Changes to a minibinder against a bacterial SleB domain protein

The target was a bacterial cell wall hydrolase SleB domain-containing protein: MTLLEGLLWLTLNVYHEARSEPTVGQVAVALVTLNRANERHVPIKDIVKEPYQFSWTFQKNSYIPDDPKAFLQCMKSVYIALQTNDFTQGATHYHVDGITPYWASKYTYLNQFGSHKFYK

The starting binder had 69 residues: MNEDEFDINYEEVEFETEEEVEEALIRLIEYMRKNPGVSLDEFVEKAMPLIEKLFKDDPELLKQLKKKQ

Folding the sequences together gives this model.
Amino acid sequence: MTLLEGLLWLTLNVYHEARSEPTVGQVAVALVTLNRANERHVPIKDIVKEPYQFSWTFQKNSYIPDDPKAFLQCMKSVYIALQTNDFTQGATHYHVDGITPYWASKYTYLNQFGSHKFYK
Amino acid sequence: MNEDEFDINYEEVEFETEEEVEEALIRLIEYMRKNPGVSLDEFVEKAMPLIEKLFKDDPELLKQLKKKQ
């Protein structure tokens, strides 16, 4: 699988996870996905499909982008992520501010970008 | 009508501007929304030439994007 194919999968993931976030938050989510793929030595597609297991990846074609302009904006953020240094400090996990998932105590808090808190 | 977007060979389409490529991608996405039988894998496969054309003016990035992982 090429990085070009991976870019499309990465954009789909950012769209679903962060389409309403500011650019820095979208880039940070993309970097988390890239960090996971590199750490696990697997294609980006495999990482992206893993987050989709939170029930929505097995539902109908409702996962097709319903806002094409937002999808393009996410693609621009992914383009930035591919060309920038990893300012997330190697983050591999994130969650929306205002909740505390069970795994958060197992990982090191790094920073917040947009509405998300990032961990490794 | 809906199969028309999937009959287009985007590798052979001449685009004058980046905006034209973006508009083609928007049309492909809207086609998929109207055709629930199209999978995400099929979308990715169909959209790849469009994404390649979006980055044609950045050959170093495009070279990196074409490397296998």

The site was largely hydrophobic. Binder helix 1 lay against target I64, P65, P68, F71 and L72, helix 2 covered target L4, L8, W9 and L12, and helix 3 reached target L3, L7 and Y79. All structures and shifts in binding were computed, and none was confirmed by measurement. Each mutant carried one change to the parent, meaning the best design up to that point.

1. L40Q was modeled, and it appeared to enhance binding. Leucine had touched target W9, L12 and Y63, whereas glutamine kept only Y63. Elsewhere, binder R33 gained a hydrogen bond to the backbone of target D66, and binder D41 lost its salt bridges. A polar side chain may have suited this spot beside a target loop. This mutant became the parent.

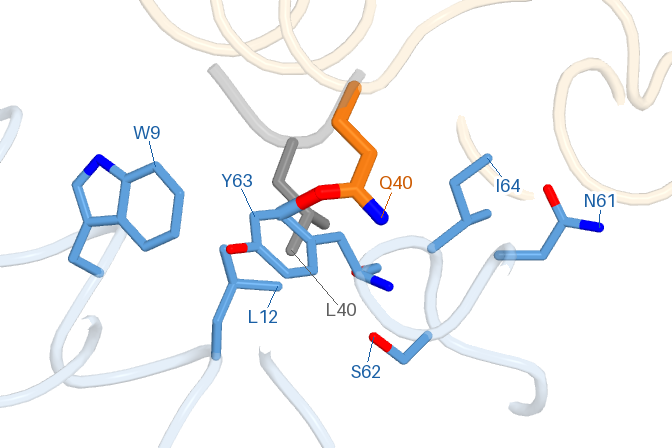
L40Q beside target W9, L12, Y63 and I64, with the old side chain gray, the new one orange and target residues blue. These views use one predicted model apiece and draw its polar contacts as dashes; the text follows the consensus of the predictions, so the two can differ.

2. For predicted binding, F55L was very harmful. Leucine still met target L4, L7 and Y79 but no longer reached M75, and binder M48, L61 and L62 also lost hydrophobic contacts. The larger aromatic ring probably filled this patch more completely. The parent kept F55.

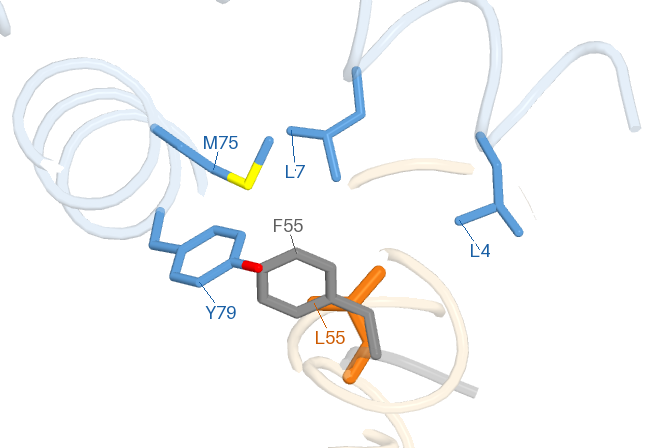
F55L among target L4, L7, M75 and Y79.

3. With D58S, the binder was predicted to bind much less readily, and the change was dropped. Serine, like aspartate, formed a hydrogen bond to target Y79, so that bond did not explain the result. Nearby binder F55 and L61 lost contact with target L4 and L7, respectively, suggesting that aspartate helped shape the loop between them.

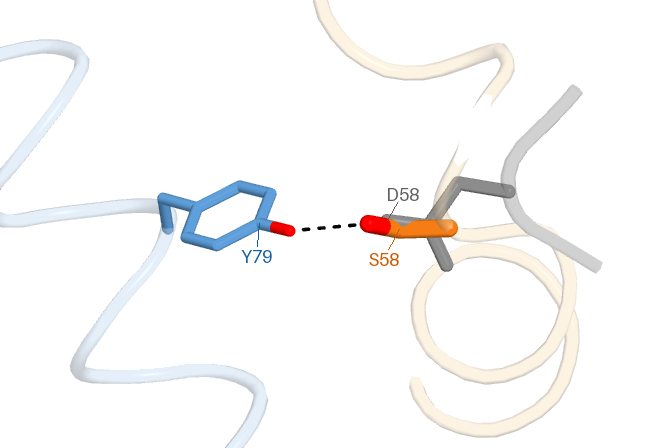
D58S next to target Y79.

4. When M48Q was modeled, it appeared to impair binding severely. Methionine had spanned target L4, E5 and L8, while glutamine touched only L4. The two are similar in length, but an amide is costly to bury and probably suited these leucines poorly. M48 stayed.

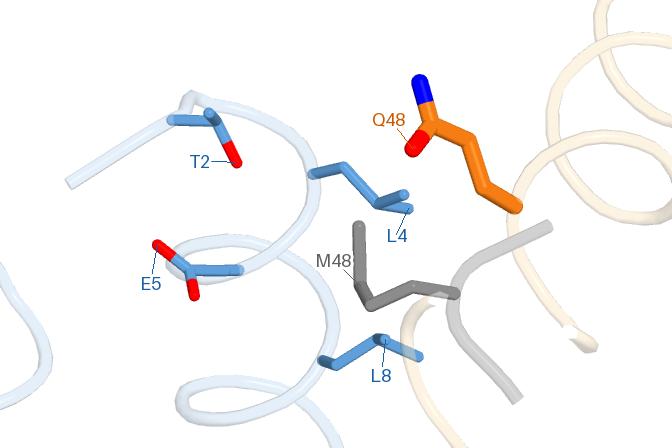
M48Q with target T2, L4, E5 and L8.

5. E30A was harmful to computed binding and was not kept. Glutamate had rested against target P68, whereas alanine made no lasting contact with the target. A long, charged side chain may have been preferable at this edge of the interface.

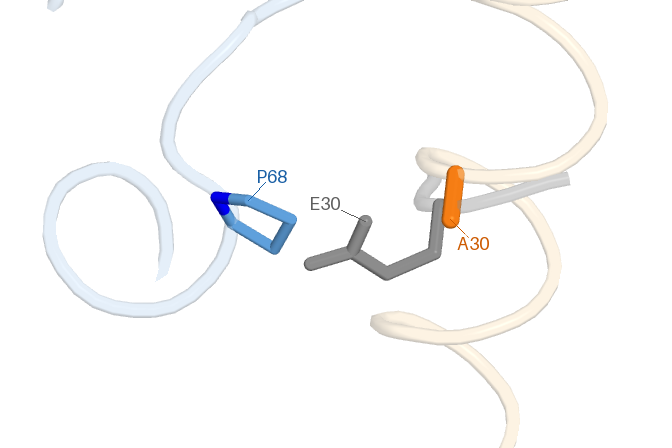
E30A beside target P68.

6. Carrying E52A, the binder was expected to bind less readily, so the parent stood. Both side chains touched target L4, but binder M48 lost target L8 and binder F55 lost target L4. Glutamate may have helped to seat helix 2 against these leucines.

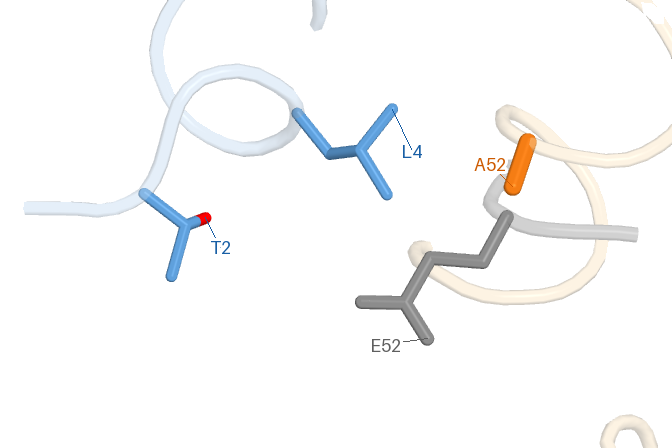
E52A near target T2 and L4.

7. M32N appeared to impair binding in the model and was discarded. Asparagine preserved the contact with target I64, although binder R33 lost its hydrogen bond to target D66. A short polar group was probably a poorer partner for isoleucine than flexible, nonpolar methionine.

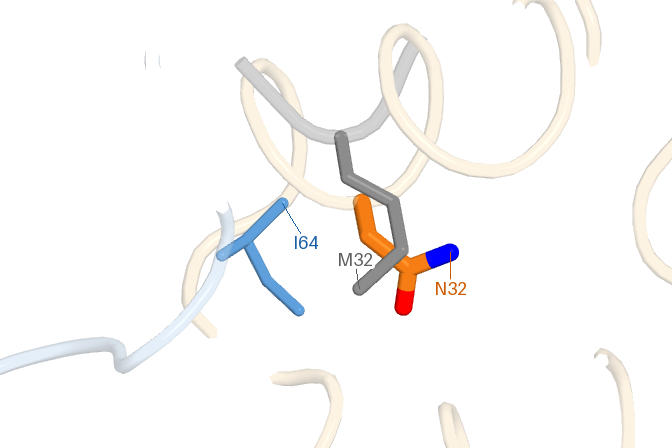
M32N against target I64.

8. For predicted binding, R33Y was inconsequential. Arginine had touched target P65 and D66 and donated a hydrogen bond to the D66 backbone. Tyrosine gave up that bond and lay against target I64 and D66, perhaps an even trade of polar bonding for ring packing. The parent retained R33.

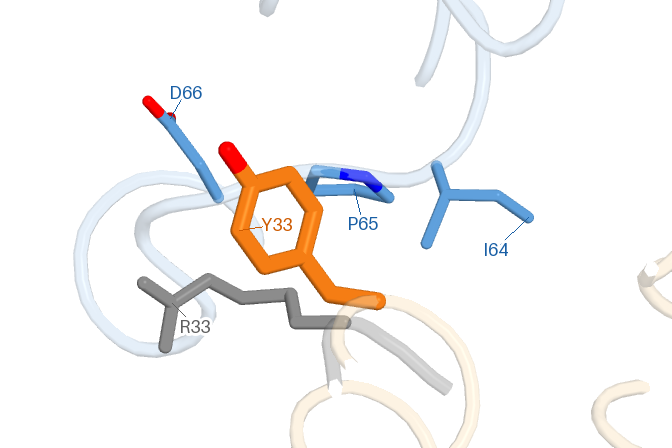
R33Y along target I64, P65 and D66.

9. With M32W, the modeled binder bound less readily. Tryptophan reached beyond target I64 to L12, Y63 and P65, but binder R33 lost its hydrogen bond and binder F55 lost target L4 and L7. The bulky ring may have won local contacts at the expense of the overall fit. Methionine remained.

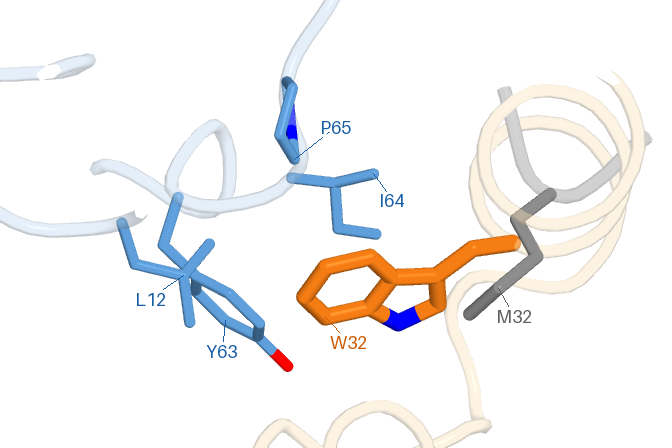
M32W among target L12, Y63, I64 and P65.

10. L25S was modeled, and it appeared to impair binding greatly. Leucine had only grazed target F71, L72 and M75, yet with serine the binder could not be placed reliably on the target. Leucine may have supported the binder's own hydrophobic packing as well as the interface. It was retained.

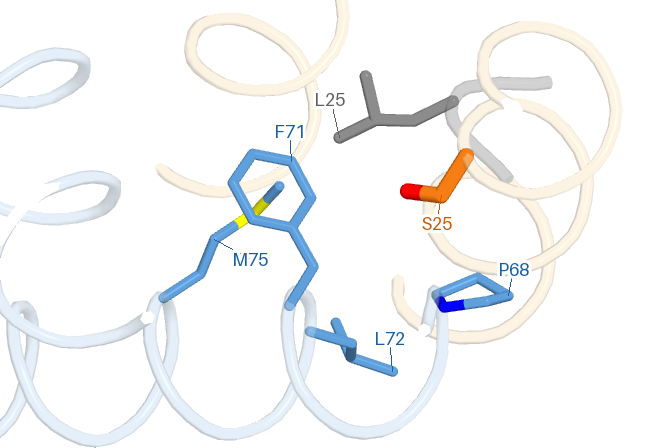
L25S with target P68, F71, L72 and M75.

11. L61E was very harmful to predicted binding and was rejected. Leucine had nestled against target L7, Y79 and L82, whereas glutamate made only glancing contact with target T23, Q73 and I80. The likely cost was replacing a good hydrophobic partner with a charge that prefers water.

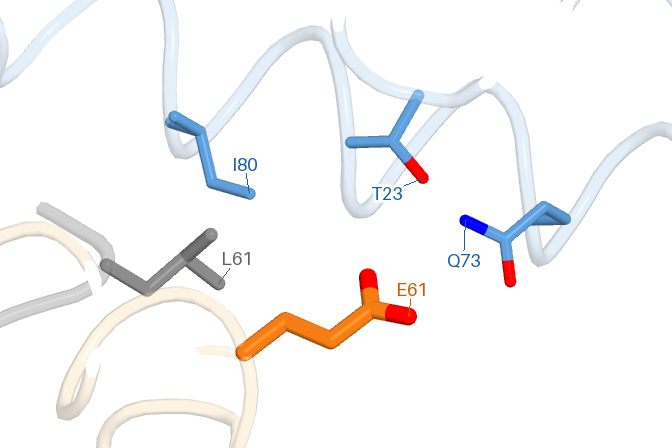
L61E near target T23, Q73 and I80, with the old binder laid onto the new pose.

12. With V38I, the binder was predicted to bind about as before, and the parent was unchanged. Either side chain at this loop position merely brushed target I64, so the added carbon apparently found little to engage.

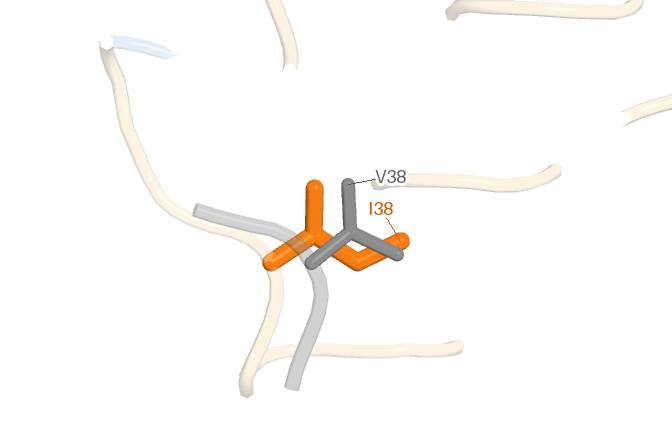
V38I, with no target residue near enough to draw.

13. In the model, K68N appeared to leave binding essentially unaffected. Lysine had touched target L34 and formed hydrogen bonds to the backbone of target A81 and T84. Asparagine lost those bonds, kept L34 and added target I44, suggesting that the binder's tail could settle in more than one way. The change was not carried forward.

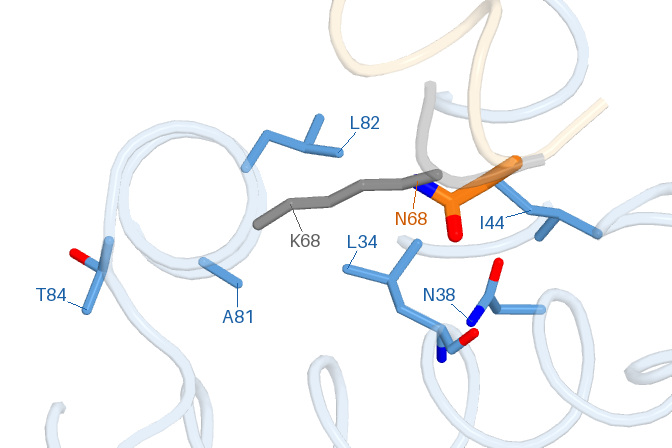
K68N with target L34, I44, A81 and T84.

14. For computed binding, E30F was harmful. Phenylalanine touched target P68 as glutamate had, and binder D41 regained salt bridges to target K45 and K49, so the contacts did not explain the loss. Taken with E30A, it suggested that charge or polarity mattered here. E30 stayed.

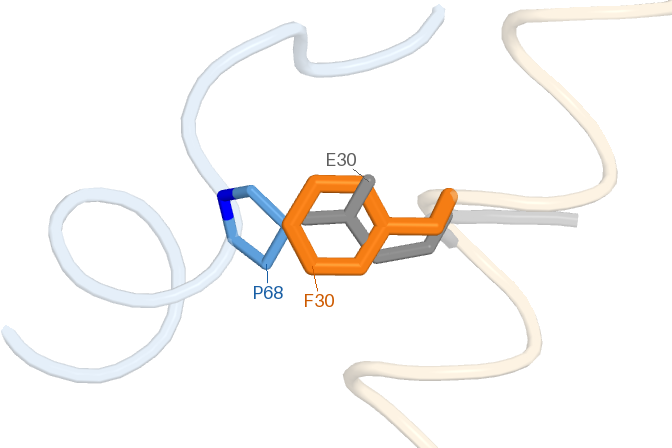
E30F beside target P68.

15. Bearing I26Y, the binder was predicted to bind more readily. Isoleucine had contacted target P68 and L72, and tyrosine kept only P68. The binder also shifted on the target, giving up some helix 1 contacts while its F6 met target F87 and F113 and its Y10 met target V24. The gain plausibly came from this additional hydrophobic patch. This mutant, which still carried L40Q, became the parent.

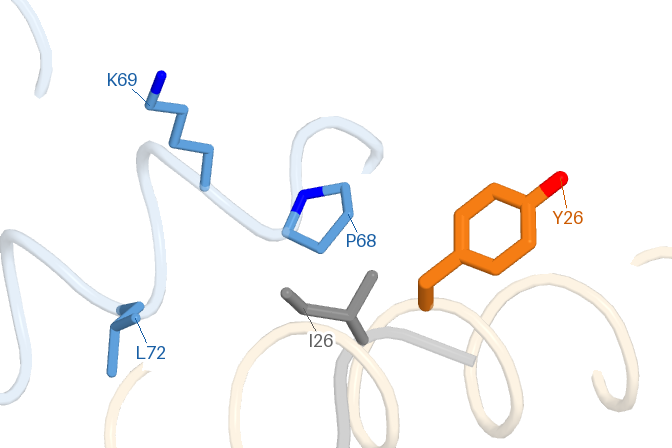
I26Y with target P68, K69 and L72.

16. Q64E, modeled on the new parent, appeared to impair binding and was dropped. Glutamine had lightly touched target L3, and glutamate held no consistent contact. A charge may have been unwelcome near that leucine, though so faint a contact explained little.

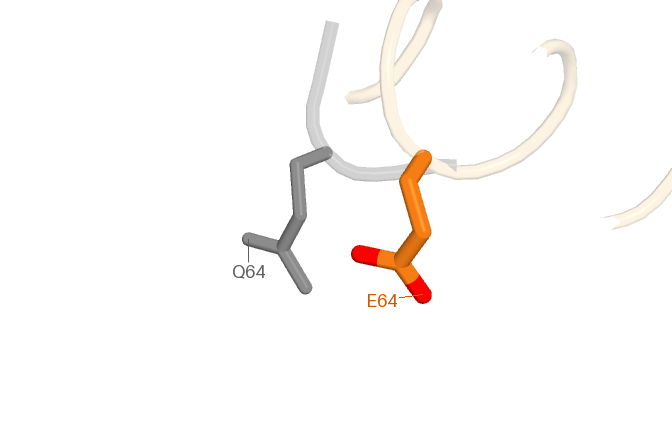
Q64E, with no target residue close enough to be shown.

17. A47G was very harmful to predicted binding. The alanine methyl group had sat against target L8, which glycine scarcely reached. Glycine probably left a gap and may also have loosened helix 2, since it makes a backbone more flexible. The parent kept A47.

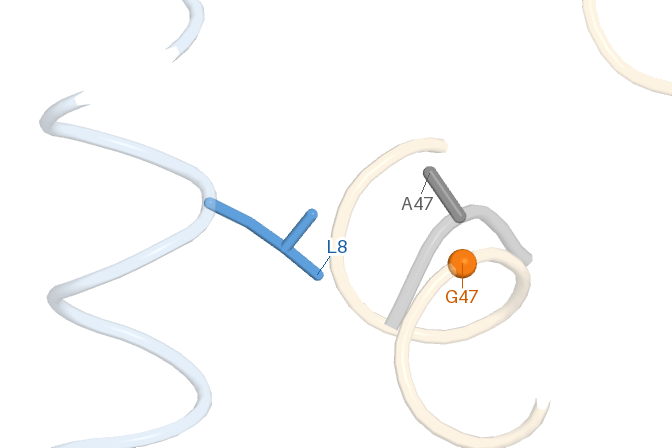
A47G opposite target L8.

18. With L25M, the binder was expected to bind far less readily, and the change was not kept. Methionine touched target F71 and L72 as leucine had, but the binder moved, and its F6 and Y10 lost target F87, F113 and V24. Together with L25S, this suggested that the position needed leucine's shape as well as its hydrophobicity.

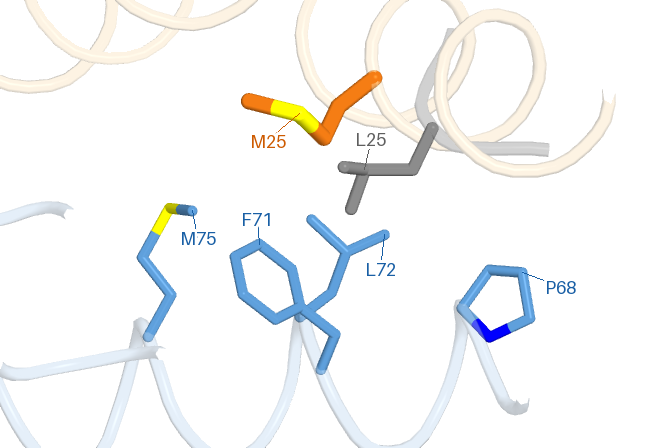
L25M with target P68, F71, L72 and M75.

The best design combined L40Q and I26Y, had a confidently modeled interface and was predicted to bind far better than the start: MNEDEFDINYEEVEFETEEEVEEALYRLIEYMRKNPGVSQDEFVEKAMPLIEKLFKDDPELLKQLKKKQ

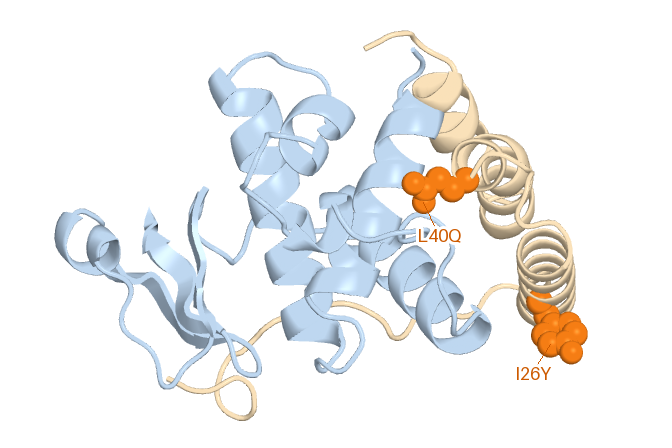
The final complex, with the target pale blue, the binder pale orange and the side chains from L40Q and I26Y as orange spheres.

Against this target, the predictions favored a closely fitted hydrophobic center. It called for binder leucine at 25 against target F71 and L72, methionine at 32 against target I64, alanine at 47 and methionine at 48 over target L8, and phenylalanine at 55 and leucine at 61 beside target Y79.

Around that center, they favored binder tyrosine at 26, which came with new contacts from the binder's N-terminal loop, and glutamine at 40, which in the final model formed hydrogen bonds to the backbone of target S62 and Y63. The acidic binder residues E30, E52 and D58 were best retained, while binder positions 33, 38 and 68 tolerated the changes tried. The predictions argued against polar or smaller side chains in the center, and against tryptophan at binder position 32, methionine at 25 and glutamate at 64.